# Side-chain replacements in a minibinder against a Micromonospora DUF5753 protein

A phenylalanine on one of the target's strands stood out at this site, its ring surrounded by nonpolar side chains of the binder. The target was a DUF5753 domain-containing protein from an unclassified Micromonospora, possibly represented by a single domain, and the binder was a 63-residue minibinder. All structures were generated by a model, and all effects on binding were predicted from them rather than measured.

Target sequence: MHYEVQTYRPRSPLTVFVIDEAVLRRGHPAVMGPQLDYLATTAQRPDVMVHVLPLSAGLHPGQAGPFIIATTPEGEEVGYLDDQSSGRITNDVAPLWAVWDTVRSVALPRDQTIDLLRARAWTT

Starting binder sequence: MKPLKYLLALRVEFNDDDDSDEIEQEFYGEFIDGKGIIKKIKIVRKKENGKAKIKIKVEKIKQ

Computed backbone of the complex, before any changes:
């Protein structure tokens, strides 16, 4: 019987991106292709997850604007609401979590997202 | 790091890391409306006396 003694090591925070497919289609293909390939490569990192919200998902509450939620294991949570100026930092994260849960429930899984990003890069 | 102009939502989940009092993640993004506003966003976890705090610093970058 083997026991693994867990050695403590620093690690990068987990970052989870949700990207709207509609936004990916707005750029010029010659510019977007390399950026989509870079994003697909980045999504393969163990500390990065990328999920595309597909066009088939329809209307969703994330259309209100981009946002960030940051958390710690100790339970600290901070939100950022992006806008065309400086944005807004908030501790009122419950509405952001509600939007997050909705968009994540309809976004593609990690592997399907990577496949979509690479397929889009090749159609330039 | 390339701008993240396609971002709808970002979640940053800091992990337990007792070797550092401060961990910083930095993002560059042109946010969705396409007006060319690029922001540097620093998300910092600071650990003091066993308590963690998160600070978000946003800097608008001129072209």
């Amino acid at each position: 019987m083997h026991y693994e003694v867990q050695t403590y090591r620093p690690r990068s925070p987990l970052t989870v991106f949700v990207i709207d497919e509609a936004v990916l289609r707005r750029g010029h293909p010659a510019v977007m292709g390399p950026q989509l390939d870079y994003l697909a490569t980045t999504a393969q990192r163990p500390d990065v997850m990328v999920h595309v919200l597909p066009l088939s998902a329809g209307l969703h509450p994330g259309q209100a604007g981009p946002f960030i939620i940051a958390t710690t294991p100790e339970g600290e949570e901070v939100g950022y609401l992006d806008d065309q100026s400086s944005g807004r930092i908030t501790n009122d994260v419950a509405p952001l979590w509600a939007v997050w849960d909705t968009v994540r429930s309809v976004a593609l899984p990690r592997d399907q997202t990577i496949d979509l990003l690479r397929a889009r890069a090749w159609t330039t | 790091m390339k701008p993240l102009k396609y971002l709808l939502a970002l979640r940053v989940e800091f992990n337990d890391d007792d070797d550092s009092d401060e961990i910083e993640q930095e993002f560059y993004g042109e946010f969705i409306d396409g007006k060319g506003i690029i922001k540097k966003i620093k998300i910092v976890r600071k650990k003091e006396n066993g308590k963690a705090k998160i600070k978000i610093k946003v800097e608008k970058i001129k072209q």

That phenylalanine, target F17, met binder L4, L7, L10 and F27. The binder's first strand, L8 to E13, made backbone hydrogen bonds to two target strands, L14 to V18 and F67 to T71. Each candidate was built on the best design so far, the incumbent, and its replacements were carried forward only if it outranked that design.

## 1. F31H

In the starting design, binder loop residue F31 rested against target P66 and D82. Its replacement by histidine was predicted to be harmless, and the incumbent stayed. H31 kept both partners and added target D83 and Q84, while binder I37 lost touch with Q84. Either ring could apparently occupy this largely polar loop surface.

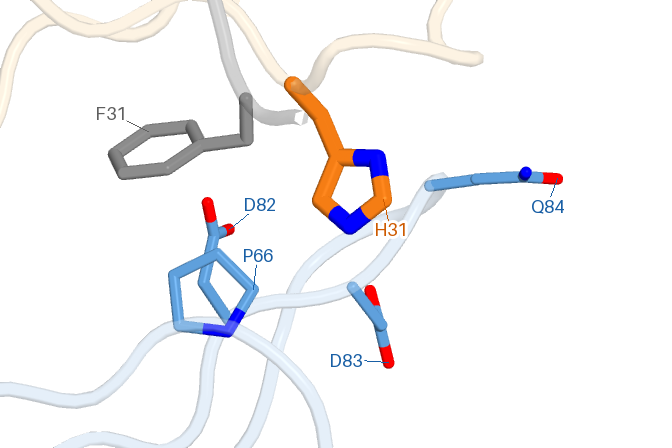
Binder F31H beside target P66, D82, D83 and Q84, with the old side chain in gray, the new one in orange and target residues in blue. Here and below, any dashes link polar atoms that lie close in one sampled model; the text counts only contacts that most of the models share.

## 2. D19Y

This candidate put tyrosine at binder D19, a loop position with no stable partner on the target. Predicted affinity was essentially unchanged. The tyrosine only grazed target R9, probably burying too little surface to matter.

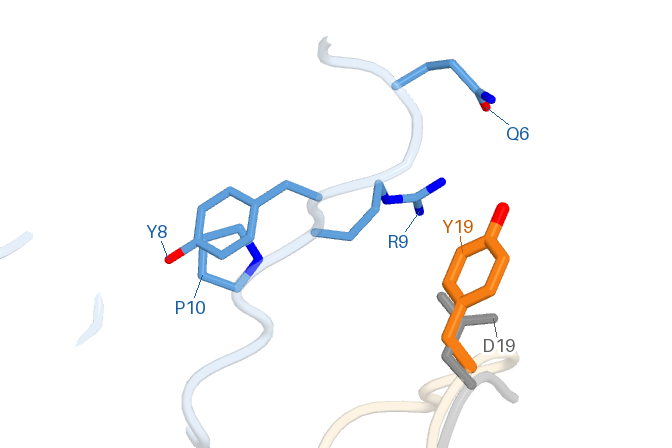
Binder D19Y with target Q6, Y8, R9 and P10.

## 3. Y6N/I54Q

Binder Y6 lay against the helical target residues V23, L24 and M32, and binder I54, on the fourth strand, against target A70, T71, T72, E76 and V78. Replacing both with amides was computed to be unfavorable. N6 merely skimmed the target, whereas Q54 kept its neighbors and added hydrogen bonds to the backbone of target A70 and E76. Lost aromatic packing was a plausible cause, as was the cost of burying a polar glutamine, but the two were not separated.

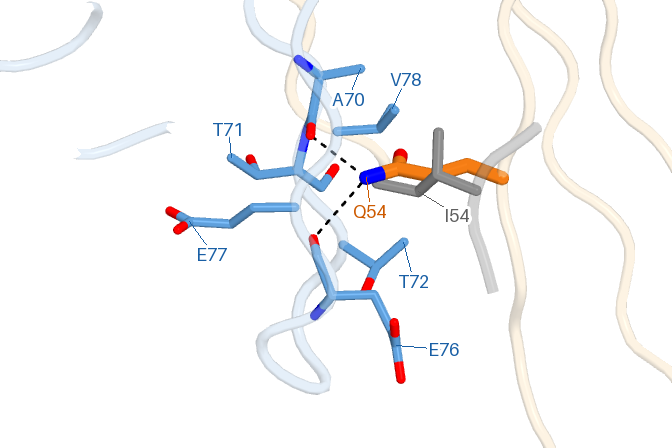
Binder I54Q among target A70, T71, T72, E76, E77 and V78.

## 4. K39R/A52K

On the third strand, binder K39 formed salt bridges with target D82 and D83 and hydrogen bonds to the backbone of D83 and S85. Binder A52 touched target T72 and E74. The double replacement came out behind in the prediction. R39 bonded to the backbone of target S85 and S86 but made neither salt bridge, and K52 only brushed target E76. Both longer side chains may have fitted poorly despite the acidic surroundings, though neither could be blamed alone.

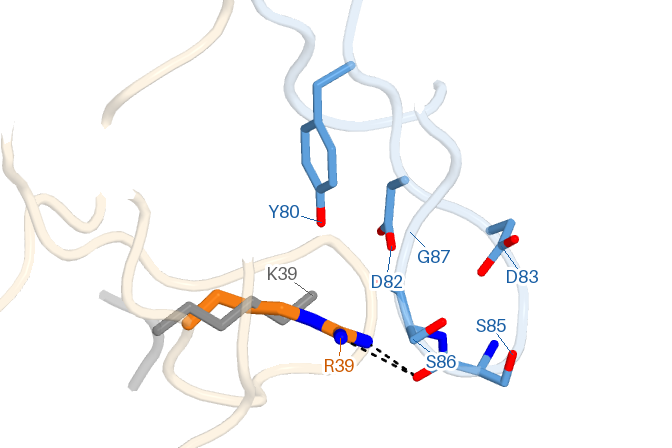
Binder K39R near target Y80, D82, D83, S85, S86 and G87.

## 5. R45N

Asparagine replaced binder R45, a third-strand residue that leaned on target T72 and paired with the charge of E74. The candidate finished about level in the prediction and was not retained. N45 lost the salt bridge and scarcely reached T72, which suggested that this charge pair was dispensable.

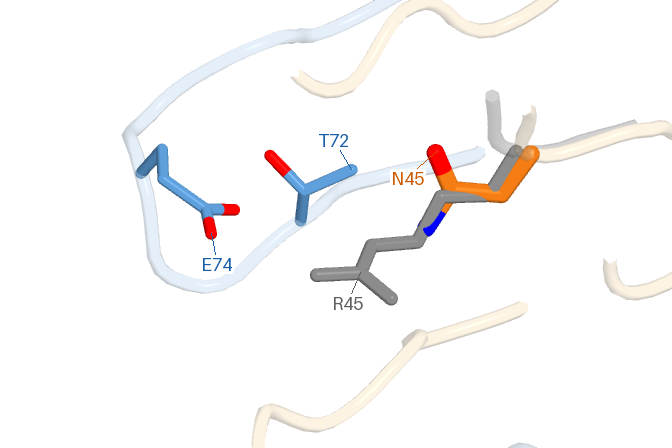
Binder R45N with target T72 and E74.

## 6. F14K

Just past the first strand, binder F14 contacted target P13 and T72 and shared a backbone hydrogen bond with T71. With lysine there, predicted affinity was far lower. The model could not place this binder with confidence, so its contacts were unknown. The ring may have secured the end of the paired strand in a way that a flexible, charged chain could not.

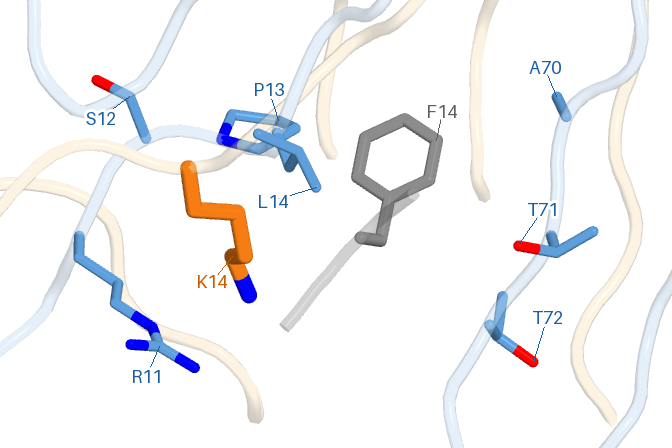
Binder F14K, laid onto the earlier design's pose, near target P13, L14, T71 and T72.

## 7. R11F

Binder R11 paired its backbone with target V16 and laid its side chain against W97 and W100. Phenylalanine was computed to be neutral here and was not adopted. It preserved those interactions and added packing with target V16, I69 and T71, while some contacts elsewhere disappeared. The tryptophans seemed to need a surface to lie against more than a positive charge.

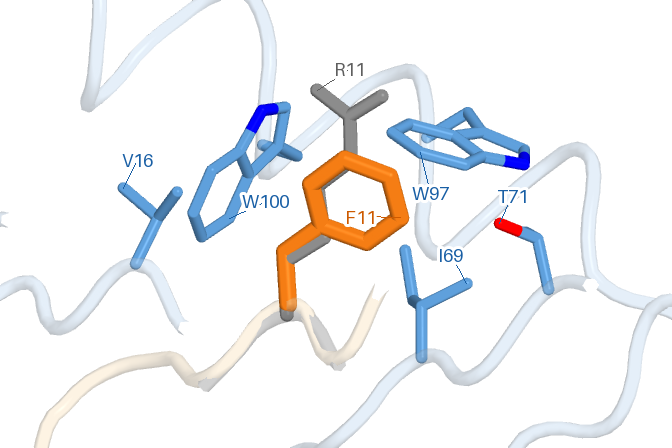
Binder R11F among target V16, I69, T71, W97 and W100.

## 8. K2L/D33N

Two binder loop residues changed together: K2, which touched target Y38, and D33, which hydrogen-bonded to target Q84. The candidate came out ahead in the prediction and became the incumbent. L2 settled against target F17, T42 and V48, N33 kept only a glancing contact with Q84, and binder F31 gained target I68 and Y80. Covering nonpolar surface with leucine may have helped, as may removing a negative charge near the target's acidic loop. Neither replacement was tested alone.

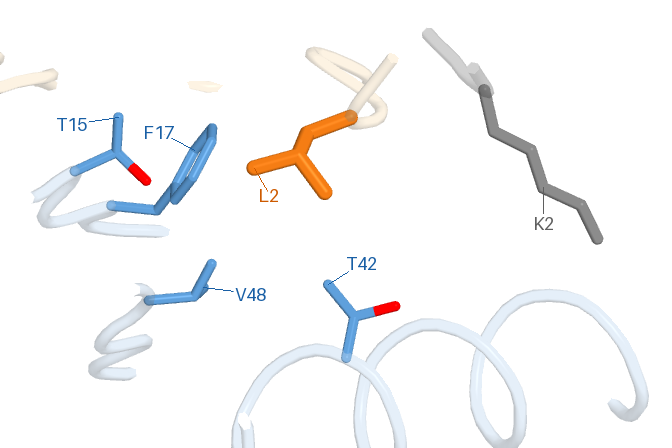
Binder K2L with target T15, F17, T42 and V48, the old binder laid onto the new pose.

## 9. S20L

In the K2L/D33N incumbent, binder loop residue S20 made only faint contact with target P10. Leucine was predicted to be harmful. It found no lasting partner, and binder F31 and I32 lost target I68 and P66, respectively. The local contacts did not explain the decline.

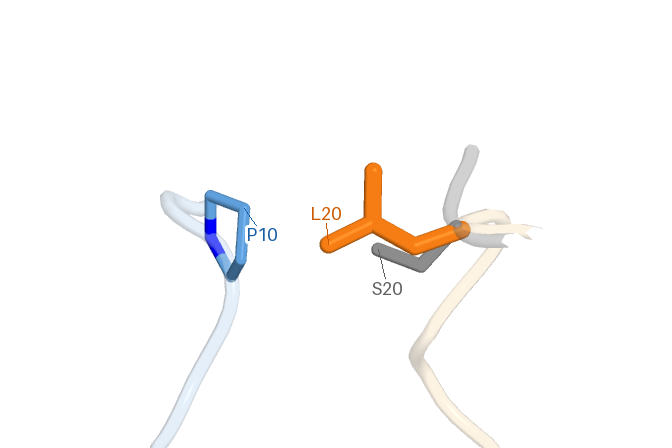
Binder S20L near target P10.

## 10. A9G

Binder A9, in the first strand, bonded to the backbone of target V18 and pointed its methyl group at F67 and W100. Glycine made the design less likely to bind, by the model. The backbone bond survived, but both aromatic contacts vanished. The methyl group probably fitted that space closely, and glycine may also have loosened the strand.

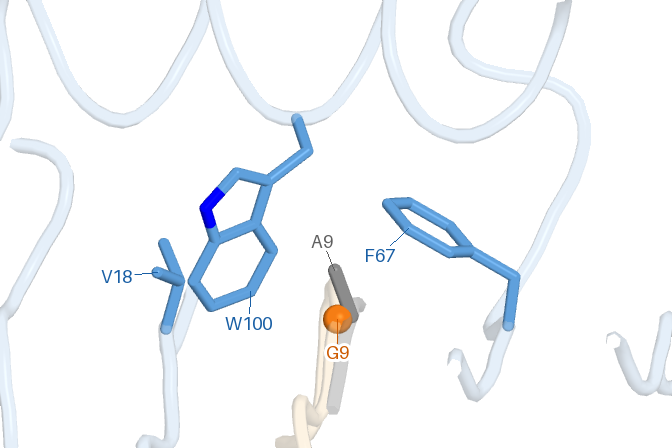
Binder A9G with target V18, F67 and W100.

## 11. I56A

On the fourth strand, binder I56 covered target V78, Y80 and I89. Shortening it to alanine lowered predicted affinity. A56 still reached V78 and I89 but not Y80, which binder F31 also lost. This hydrophobic patch appeared to need the bulk of the larger side chain.

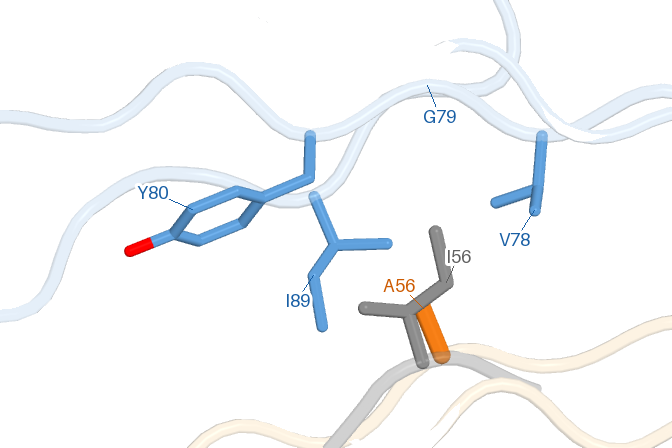
Binder I56A beside target V78, G79, Y80 and I89.

## 12. L7A/E13Q

Binder L7 sat against target F17, while binder E13 held target L14 through a backbone hydrogen bond. The paired replacement was computed to be unfavorable. Q13 kept that bond, but A7 hardly reached F17, and binder L8 lost its packing with target V18. Reduced cover of F17 was a reasonable explanation, although an effect of the lost charge could not be excluded.

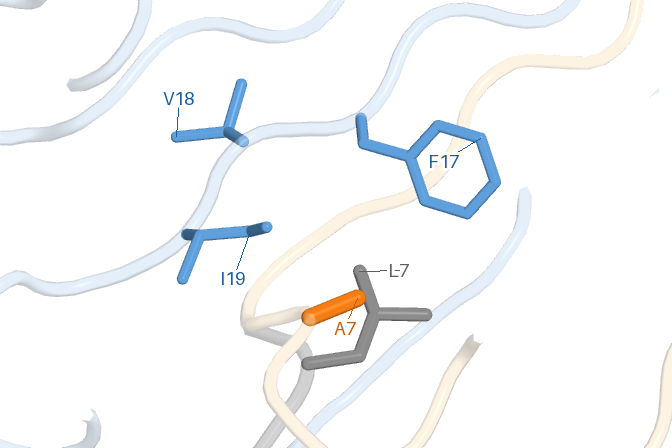
Binder L7A with target F17, V18 and I19.

## 13. A9L

Leucine was next placed at binder A9, facing target F67 and W100. This candidate fell behind the incumbent in the prediction. L9 touched both rings as well as target V18 and V103, yet the backbone hydrogen bond between binder L8 and target F67 was lost. Together with the glycine result, this suggested room for about a methyl group, with extra bulk disturbing the strand pairing.

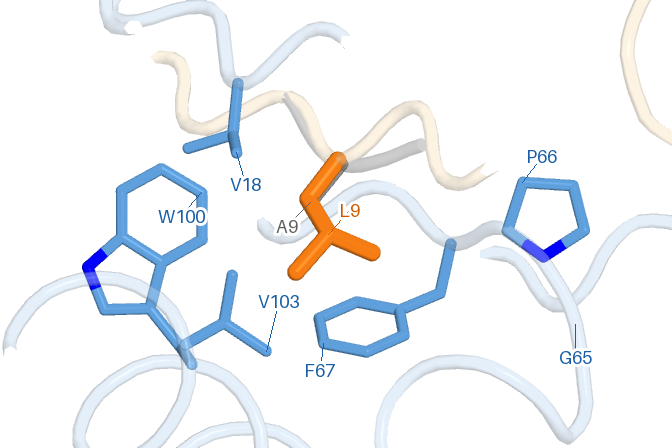
Binder A9L among target V18, F67, W100 and V103.

## 14. R45H

Binder R45, still against target T72 and salt-bridged to E74, was changed to histidine. Predicted affinity was lower. H45 kept T72 but not the salt bridge, and binder A52 lost its own contact with T72. Asparagine had given up the same bridge without penalty in the starting design, so charge alone was an unlikely explanation. The ring's shape or the different incumbent may have mattered.

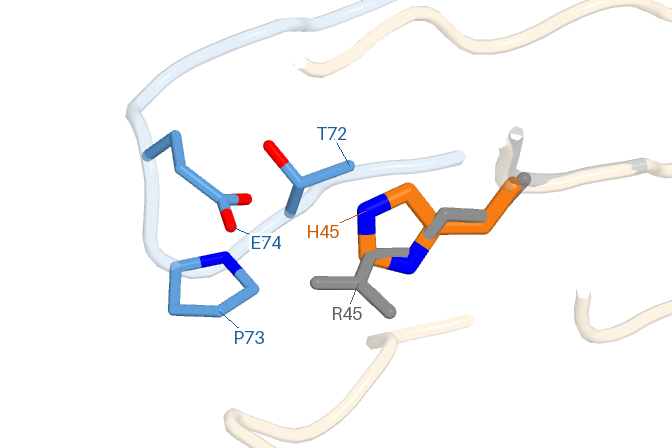
Binder R45H near target T72, P73 and E74.

## 15. Y6S/V58F

In the incumbent, binder Y6 contacted target V23, and binder V58, on the fourth strand, contacted target Y80. Replacing both was predicted to be very harmful. S6 touched target V23 and L24 and made a backbone hydrogen bond with D20, while F58 stayed on Y80. Elsewhere, binder L4, F31 and I32 lost target F17, I68 and P66, respectively. These changes did not readily explain so large a drop. Both candidates lacking Y6 fared worse, hinting that its ring mattered, but each carried a second replacement.

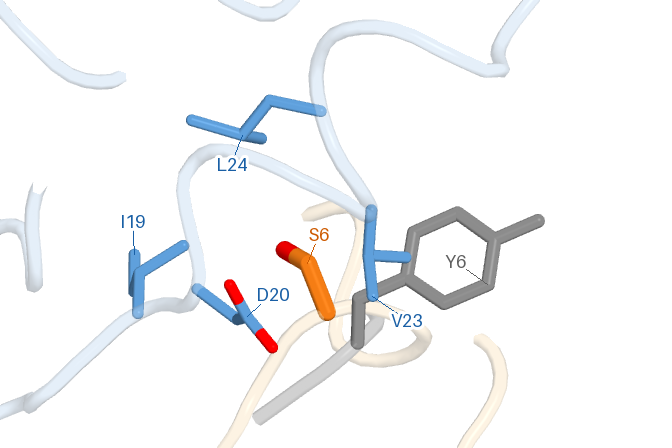
Binder Y6S with target I19, D20, V23 and L24.

## 16. N15P

Binder N15, in the loop after the first strand, hydrogen-bonded to the backbone of target S12. Proline was computed to be favorable and was carried forward. P15 exchanged that bond for packing against target R11. Farther away, binder M1 gained a hydrogen bond to target Y38 and binder Y6 gained target I19 and Q35, while binder R45 lost its salt bridge. Proline may have stiffened the loop beside binder F14, although the distant adjustments could also have contributed.

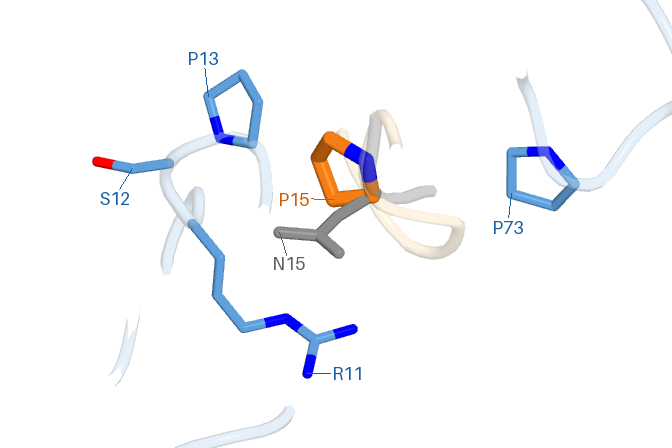
Binder N15P beside target R11, S12, P13 and P73.

## The resulting design

The best design overall was K2L/D33N/N15P, whose predicted affinity was far higher than that of the starting binder. Its interface was modelled with confidence.

Final binder sequence: MLPLKYLLALRVEFPDDDDSDEIEQEFYGEFINGKGIIKKIKIVRKKENGKAKIKIKVEKIKQ

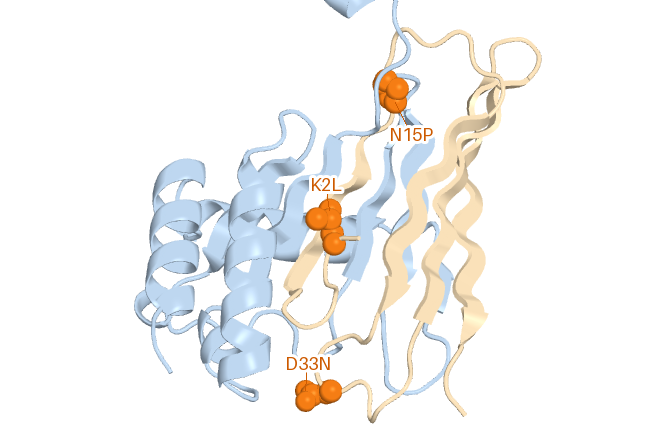
The whole final complex, with the target in pale blue, the binder in pale orange and the side chains that differ from the start as orange spheres.

## What the predictions favored

The modelled interface rested on binder residues 8 to 13, paired through their backbone with two target strands. Alanine suited position 9, opposite target F67 and W100, better than glycine or leucine. Just beyond the strand, the predictions favored phenylalanine at 14, against target P13 and T72, followed by proline at 15.

Nonpolar packing surrounded this core. The favored binder had leucines at 2 and 7 on target F17, tyrosine at 6 against the helical patch around target V23, and aliphatic residues at 54, 56 and 58 over target V78 and Y80. Of these, only I56 was tested alone. At the target's acidic loop, the preference for binder K39 and a neutral N33 likewise came from paired replacements. Binder positions 11, 19 and 31 each tolerated a replacement without gain, and position 45 accepted asparagine but, in a later incumbent, not histidine.

The predictions argued most strongly against lysine at 14 and the Y6S/V58F pair. They also disfavored trimming hydrophobic side chains at the interface, lengthening 39 and 52 together, and placing leucine at 20, where it had no partner. Added contacts were no guarantee of higher predicted affinity, particularly when they came at the expense of backbone pairing.